User: A tryptophan sits on a strand of nematode ADP-ribosylation factor-like protein 6, amid the site where a 65-residue minibinder is modelled. How does the binder meet it?

Target: MGNLTTTIFRCRRHQVIVLGLDNSGKSTIVYQLKLKHFVQQAPTIGFNCEKFRIKNGAAKGQYFTVWDIGGQEKLRPLWKTYLRHASVLVFVVDSTDQERFDEAGVEIGSLMRFANLPNNVPIVLLANKQDLPEAKCCDLVRDTVACNVGKHLLRVQPCCAITGEGLDDFFGELYQLIVEAK

Starting binder: DARAQFRRQLRIVAEEGMPDVQEEFVKVYLQEGILSEEEIREAIREVDPDGPRRAFYEEVLRKAQ

Structure prediction before any mutation:
């Protein structure tokens, strides 16, 4: 009577790498997640890093380390170093800034080609600033910014960092995506 | 302030076990002149007081010049 029982031990600590162009609202999202309200942020040199222990929902008992990496052009060459550690890539887009959608798309495309991001790392595209009338819909943001993400599992999600809309179950949704992509 | 932020970030990156990120982080602060080499060394001593990573930090600082 032979049997092989494989116990799959899940990592309970997840690295969330948050990228996006300057002024996309990345830090506002991170502090909305941490504080549950809007706080006006001073400019950040380098990166911010915040740790979360999830107490409720689908990600209960999971730990997330969220890395908010500087988005200014001169800092973008550093993105690949952080991505080596990613459990999930979160790319934040200012949905009102259609002029920069192509620039964001070039950066994501560069990451797909040159960052050696493992195929089992999912990508979340956050279409931020959906509270503003100039915001473009998620389908347009996806088609312009994330048309070439290859084999990675992709989720596109509207949000408003100022109000927290679209962010209520963020870590639960990330956890489900991380598990699905494995 | 920049020094306090640097110490916090050093501690977090060390806890996560990401020496490649630590190297890039130290390089940016030194190369952009946000902190002097002396200030960086002081922060390292505050977050690594027993010195288990001394050789690592010395190599990072040497490469960042």
């Amino acid at each position: 009577m032979g049997n092989l029982t494989t116990t799959i031990f899940r990592c309970r600590r997840h690295q969330v790498i948050v990228l996006g162009l300057d002024n996309s609202g990345k830090s506002t999202i991170v502090y909305q997640l941490k504080l549950k309200h809007f706080v006006q942020q001073a400019p950040t040199i380098g990166f911010n890093c915040e740790k979360f222990r999830i107490k409720n929902g689908a990600a209960k008992g999971q730990y997330f380390t969220v890395w908010d990496i500087g988005g200014q052009e001169k800092l973008r060459p550093l993105w690949k170093t952080y991505l080596r550690h990613a459990s999930v890539l979160v790319f934040v887009v200012d949905s009102t800034d259609q002029e920069r959608f192509d620039e964001a798309g070039v950066e994501i495309g560069s990451l797909m080609r040159f960052a050696n991001l493992p195929n089992n790392v999912p990508i979340v595209l956050l279409a931020n600033k959906q509270d503003l009338p100039e915001a473009k819909c998620c389908d347009l943001v996806r088609d312009t910014v994330a048309c070439n993400v290859g084999k990675h599992l992709l989720r596109v999600q509207p949000c408003c960092a100022i109000t927290g809309e679209g962010l209520d179950d963020f870590f639960g949704e990330l956890y489900q995506l991380i598990v699905e992509a494995k | 302030d920049a020094r306090a932020q640097f110490r916090r970030q050093l501690r977090i990156v060390a806890e996560e076990g990401m020496p490649d990120v630590q190297e890039e982080f130290v390089k940016v602060y030194l190369q952009e002149g946000i902190l002097s080499e002396e200030e960086i060394r002081e922060a390292i001593r505050e977050v690594d007081p027993d010195g288990p990573r001394r050789a690592f930090y010395e190599e990072v600082l040497r490469k960042a010049q």

Reply: Two helices and their connecting loop cover that tryptophan, target W67, and its surroundings. Every structure and outcome here is computed, and no affinity is measured. Each round is compared with the parent, the best design so far.

User: Round 1 makes E16R and D20A. Binder E16, in helix 1, contacts target Q15, K51, T65 and W67; D20, in helix 2, contacts target T81, R84 and H85. Do these changes make the binder less effective?

Reply: Yes, predicted binding is weaker. No reliable pose emerges, but both changes remove acids that pair with target bases, and either could be responsible.

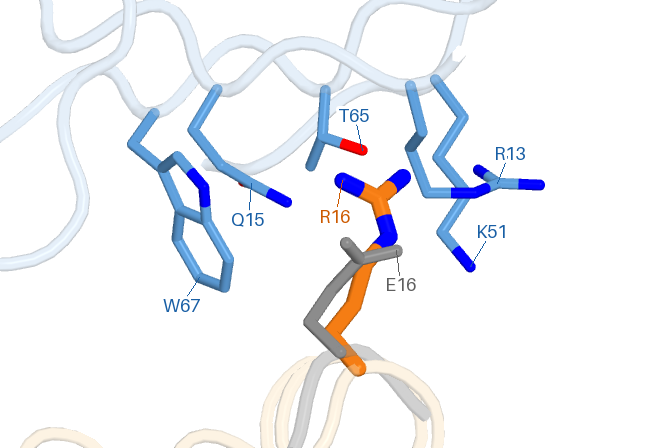
E16R overlaid on the parent's pose, old side chain gray and new orange, with target R13, Q15, K51, T65 and W67 blue. Dashes in these pictures mark polar contacts in a single prediction; the discussion ignores those that don't recur across predictions.

User: Imagine the parent with I12V and M18D. Binder I12, in helix 1, touches target C49 and W67; loop residue M18 touches target Q15, W67 and H85. How would affinity compare?

Reply: Lower affinity is predicted, and the binder's placement is uncertain. A charge beside tryptophan may be costly, though neither change is isolated.

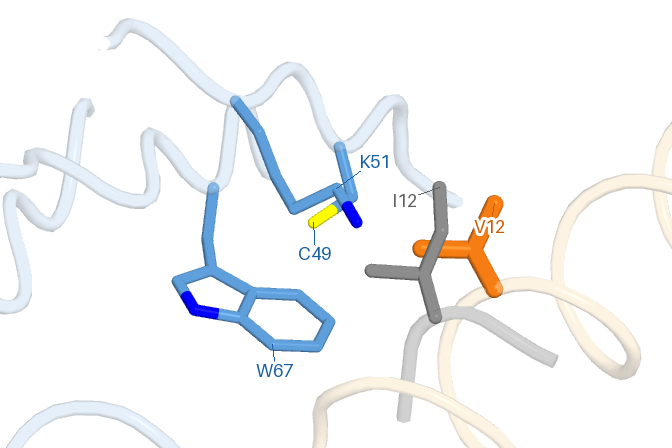
I12V beside target C49, K51 and W67.

User: In helix 1, Q5 grazes target I45, F47 and N48, while V13 rests on target F47 and W67. How does Q5D with V13S fare?

Reply: It fares better in the prediction and becomes the parent. D5 only brushes target F47, and S13 target W67, so the contacts explain little, and the credit cannot be divided.

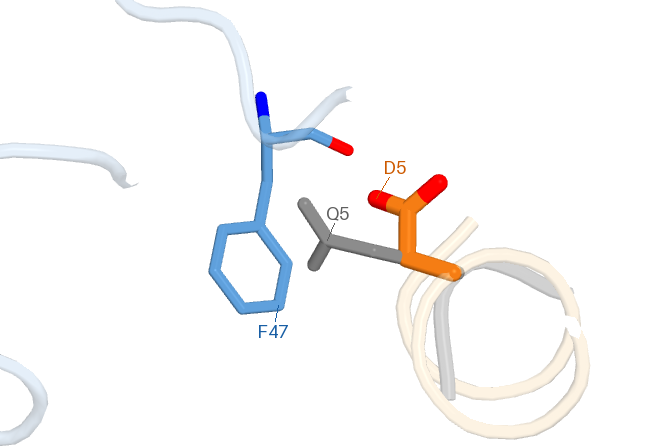
Q5D near target F47, with the old binder overlaid on the new pose.

User: Binder I12 now touches target C49, K51 and W67. Is I12A stronger, weaker or unchanged?

Reply: Stronger, as modelled, and it is carried forward. A12 meets target F47, C49 and W67, and binder E16 gains contact with W67, although binder Y29 leaves F47. A lone methyl may let the helix settle against the strands.

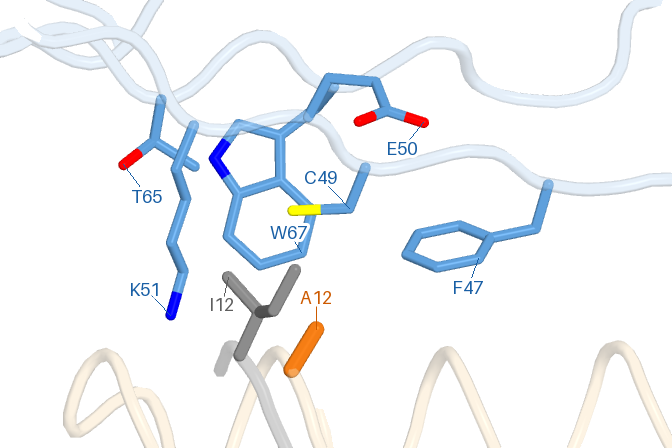
I12A among target F47, C49, K51 and W67.

User: Binder D20 lies against target T81 and hydrogen-bonds to target H85. Is D20H an improvement or a regression?

Reply: A large predicted regression. H20 keeps the hydrogen bond but loses T81, while binder E24 and Y29 lose target L78 and L75, respectively. A small acid near target R84 probably seats helix 2 better.

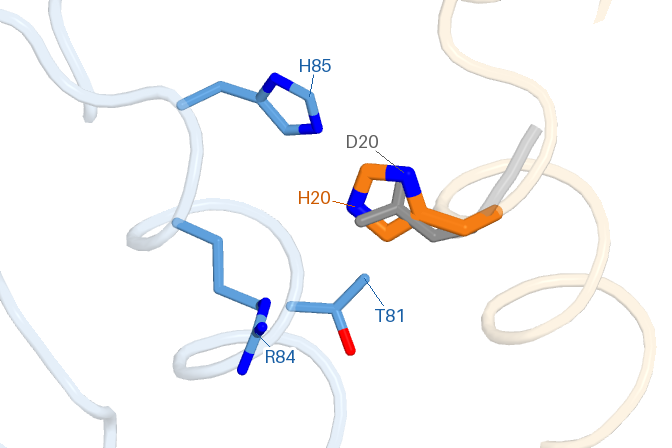
D20H beside target T81, R84 and H85.

User: Round 6 makes A12L and E24H. A12 touches target F47, C49 and W67; E24, in helix 2, touches target L78 and T81. Is binding less effective?

Reply: Yes, far less by prediction. The pose moves, with L12 on target C49 and K51, away from both aromatics, while H24 keeps the same partners. Crowding at position 12 would fit round 4, but E24H may contribute.

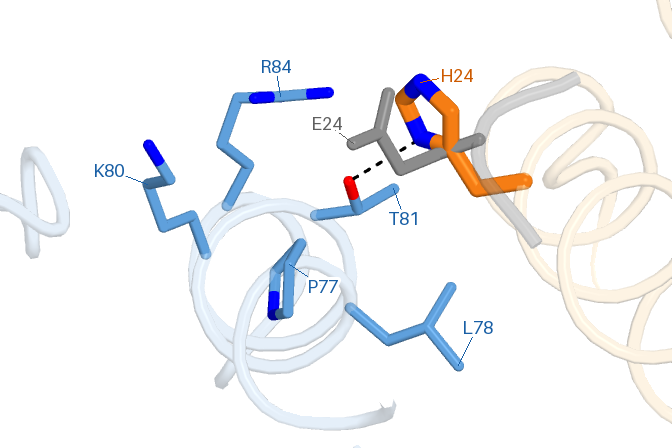
E24H near target P77, L78, T81 and R84.

User: Suppose only F25V differs, in helix 2, where the phenylalanine leans on target L78. How does affinity compare?

Reply: Computed affinity is much higher, making this the parent. V25 still touches L78, and binder loop residue I34 gains target K74. The ring may be more bulk than this spot comfortably holds.

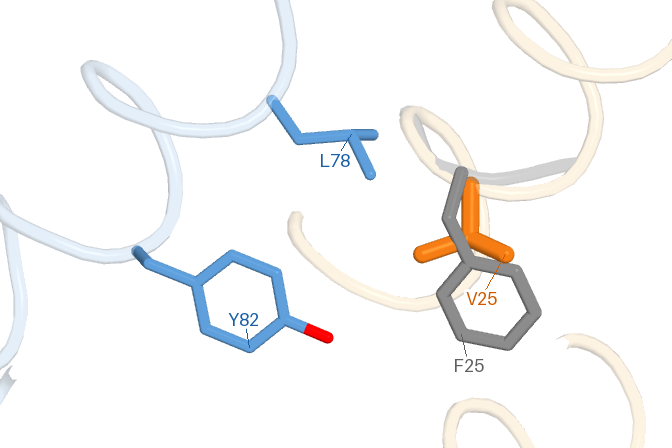
F25V beside target L78 and Y82.

User: Binder Q9, in helix 1, rests on target F47 and hydrogen-bonds to target Y82. How does Q9V fare?

Reply: Far worse in the model. V9 keeps F47, but its side chain cannot hydrogen-bond, and binder R8 loses F47. Glutamine's polar reach to Y82 likely matters.

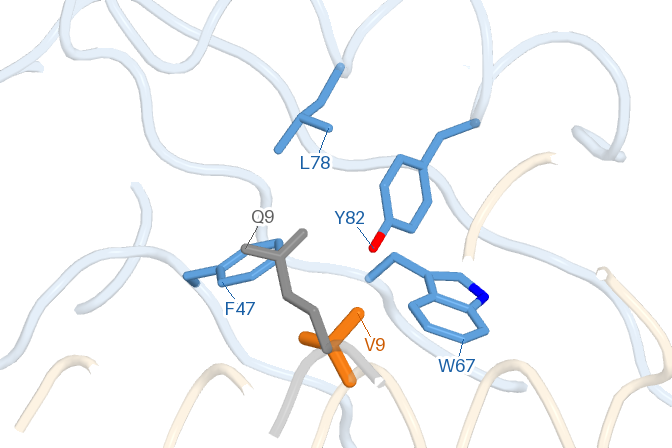
Q9V among target F47, W67, L78 and Y82.

User: Binder E15, in helix 1, forms a salt bridge with target K51. Where does E15Y fall: stronger, weaker or no change?

Reply: Essentially no change is predicted, so the parent stays. Y15 lies against K51, and binder E16 loses its own bridge to that lysine. The ring's packing may offset the lost charge pairing.

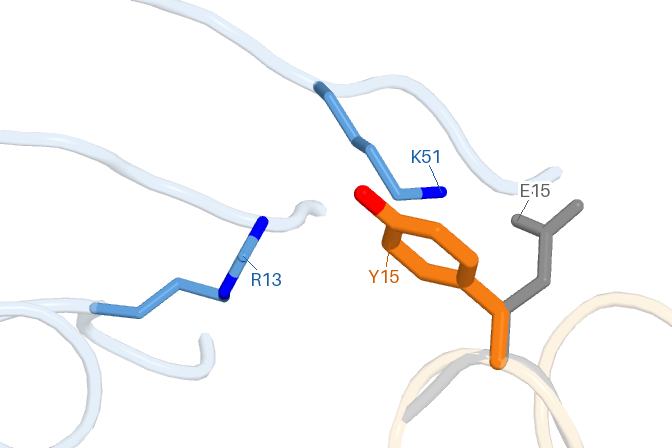
E15Y beside target R13 and K51.

User: Round 10 pairs M18N with V21W. M18 touches target Q15, W67 and H85; V21, in helix 2, touches target T81 and Y82. Improvement or regression?

Reply: A steep computed regression. N18 has no lasting contact, and binder D20 loses target T81. W21 reaches target W67, T81, Y82 and H85 and hydrogen-bonds to the T81 backbone. It may crowd the site, or simply fail to make up for the methionine.

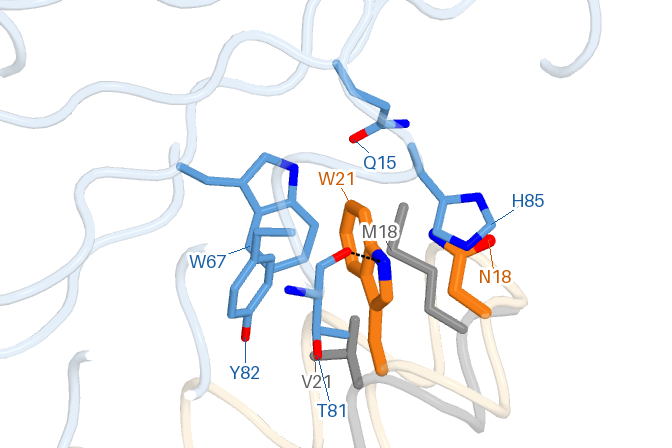
V21W and M18N among target Q15, W67, T81, Y82 and H85.

User: Binder E16 forms salt bridges with target R13 and K51, hydrogen-bonds to target Q15 and, like M18, touches target W67. Do E16Y and M18H weaken binding?

Reply: Yes, greatly, in the prediction. Y16 touches target Q15, W67, Y82 and H85 and hydrogen-bonds to the Y82 backbone, but the bridges vanish. H18 keeps only target H85, and binder D20 loses target T81. Lost charge pairing and poorer loop packing could both contribute.

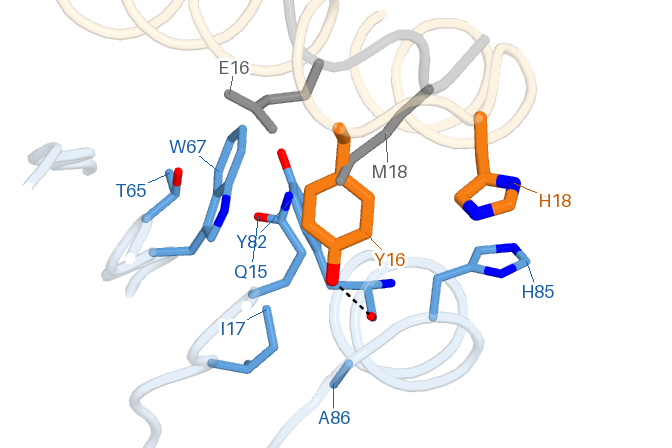
E16Y and M18H among target Q15, W67, Y82 and H85.

User: Picture Q9N with E24L. Q9 contacts target F47 and Y82, and E24 target L78 and T81. What happens to affinity?

Reply: Expected affinity is much lower. N9 hydrogen-bonds to the target F47 backbone instead of Y82, while L24 adds contact with Y82. The binder repositions, and its E16 loses target K51 and W67. Asparagine may be too short, though leucine could also drive the movement.

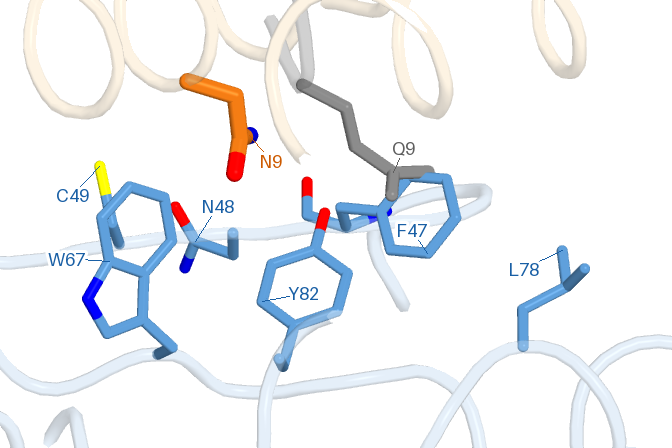
Q9N near target F47, N48, W67 and Y82.

User: Binder S13 skims target W67, while M18 spans target Q15, W67 and H85. How does S13R with M18Y fare?

Reply: Much worse, as computed. The new arginine lies on target W67 and Y82, Y18 retains only H85, and binder E16 loses its bridge to target R13. The larger side chains may compete for room around W67.

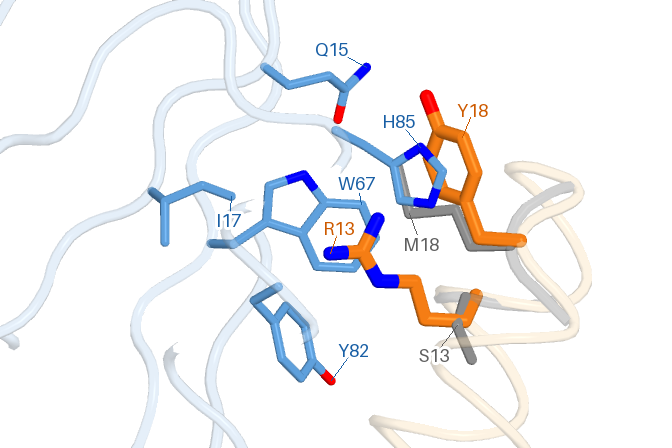
M18Y and S13R among target Q15, W67, Y82 and H85.

User: Round 14 makes M18S and Y29I. M18 has those same partners, and Y29, in helix 2, touches target L75. Stronger, weaker or unchanged?

Reply: Predicted to be far weaker. There is no dependable pose to inspect. Serine is plausibly too small to replace methionine, but Y29I may also cost something.

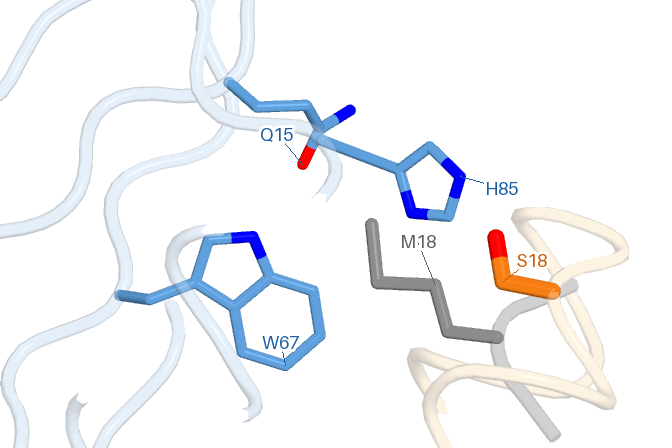
M18S beside target Q15, W67 and H85.

User: In helix 2, V21 touches target T81 and Y82, and E32 rests on target K74, hydrogen-bonding through its own backbone. Is V21S with E32R an improvement or a regression?

Reply: A large modelled regression. S21 hydrogen-bonds to T81 but loses Y82, and binder D20 loses T81. R32 bonds to the K74 backbone and touches target P77. Lost nonpolar packing or a positive charge near K74 could be the cause.

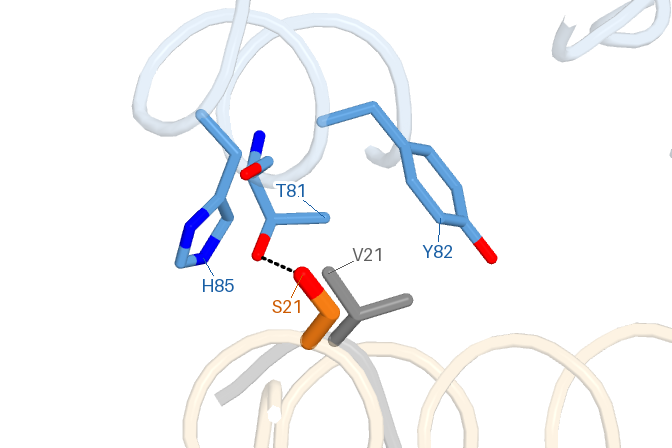
V21S beside target T81, Y82 and H85.

User: Which design comes out best?

Reply: The one carrying Q5D, I12A, V13S and F25V. It is predicted to bind far better than the start, with a confidently modelled interface.

Final binder: DARADFRRQLRASAEEGMPDVQEEVVKVYLQEGILSEEEIREAIREVDPDGPRRAFYEEVLRKAQ

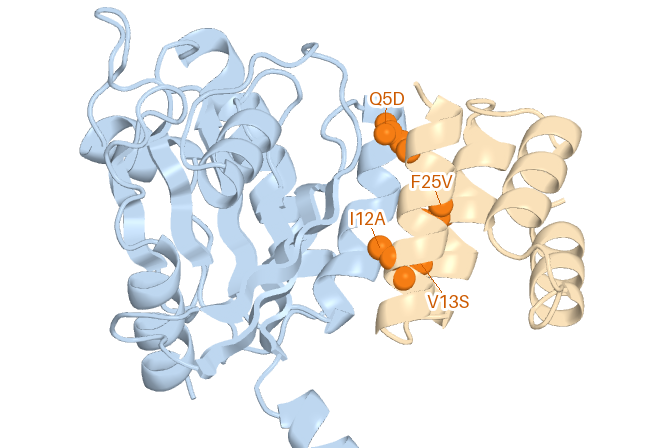
The final complex, target pale blue and binder pale orange, with side chains that differ from the start as orange spheres.

User: What does this target want from a binder?

Reply: The predictions favor compact side chains at two binder positions: alanine at 12, against target C49 and W67, and valine at 25, against target L78. They also favor glutamine at 9, reaching target Y82, and aspartate at 20, beside target R84 and H85. Single changes support each of these, and show that position 15 accepts glutamate or tyrosine.

Paired changes suggest, less firmly, keeping binder E16 for target R13 and K51, flexible M18 across target Q15, W67 and H85, nonpolar V21 against target Y82, and a small residue at binder position 13. The predictions discourage crowding target W67 or trading the acids at binder positions 16 and 20 for rings, even where the new side chain touches more of the target.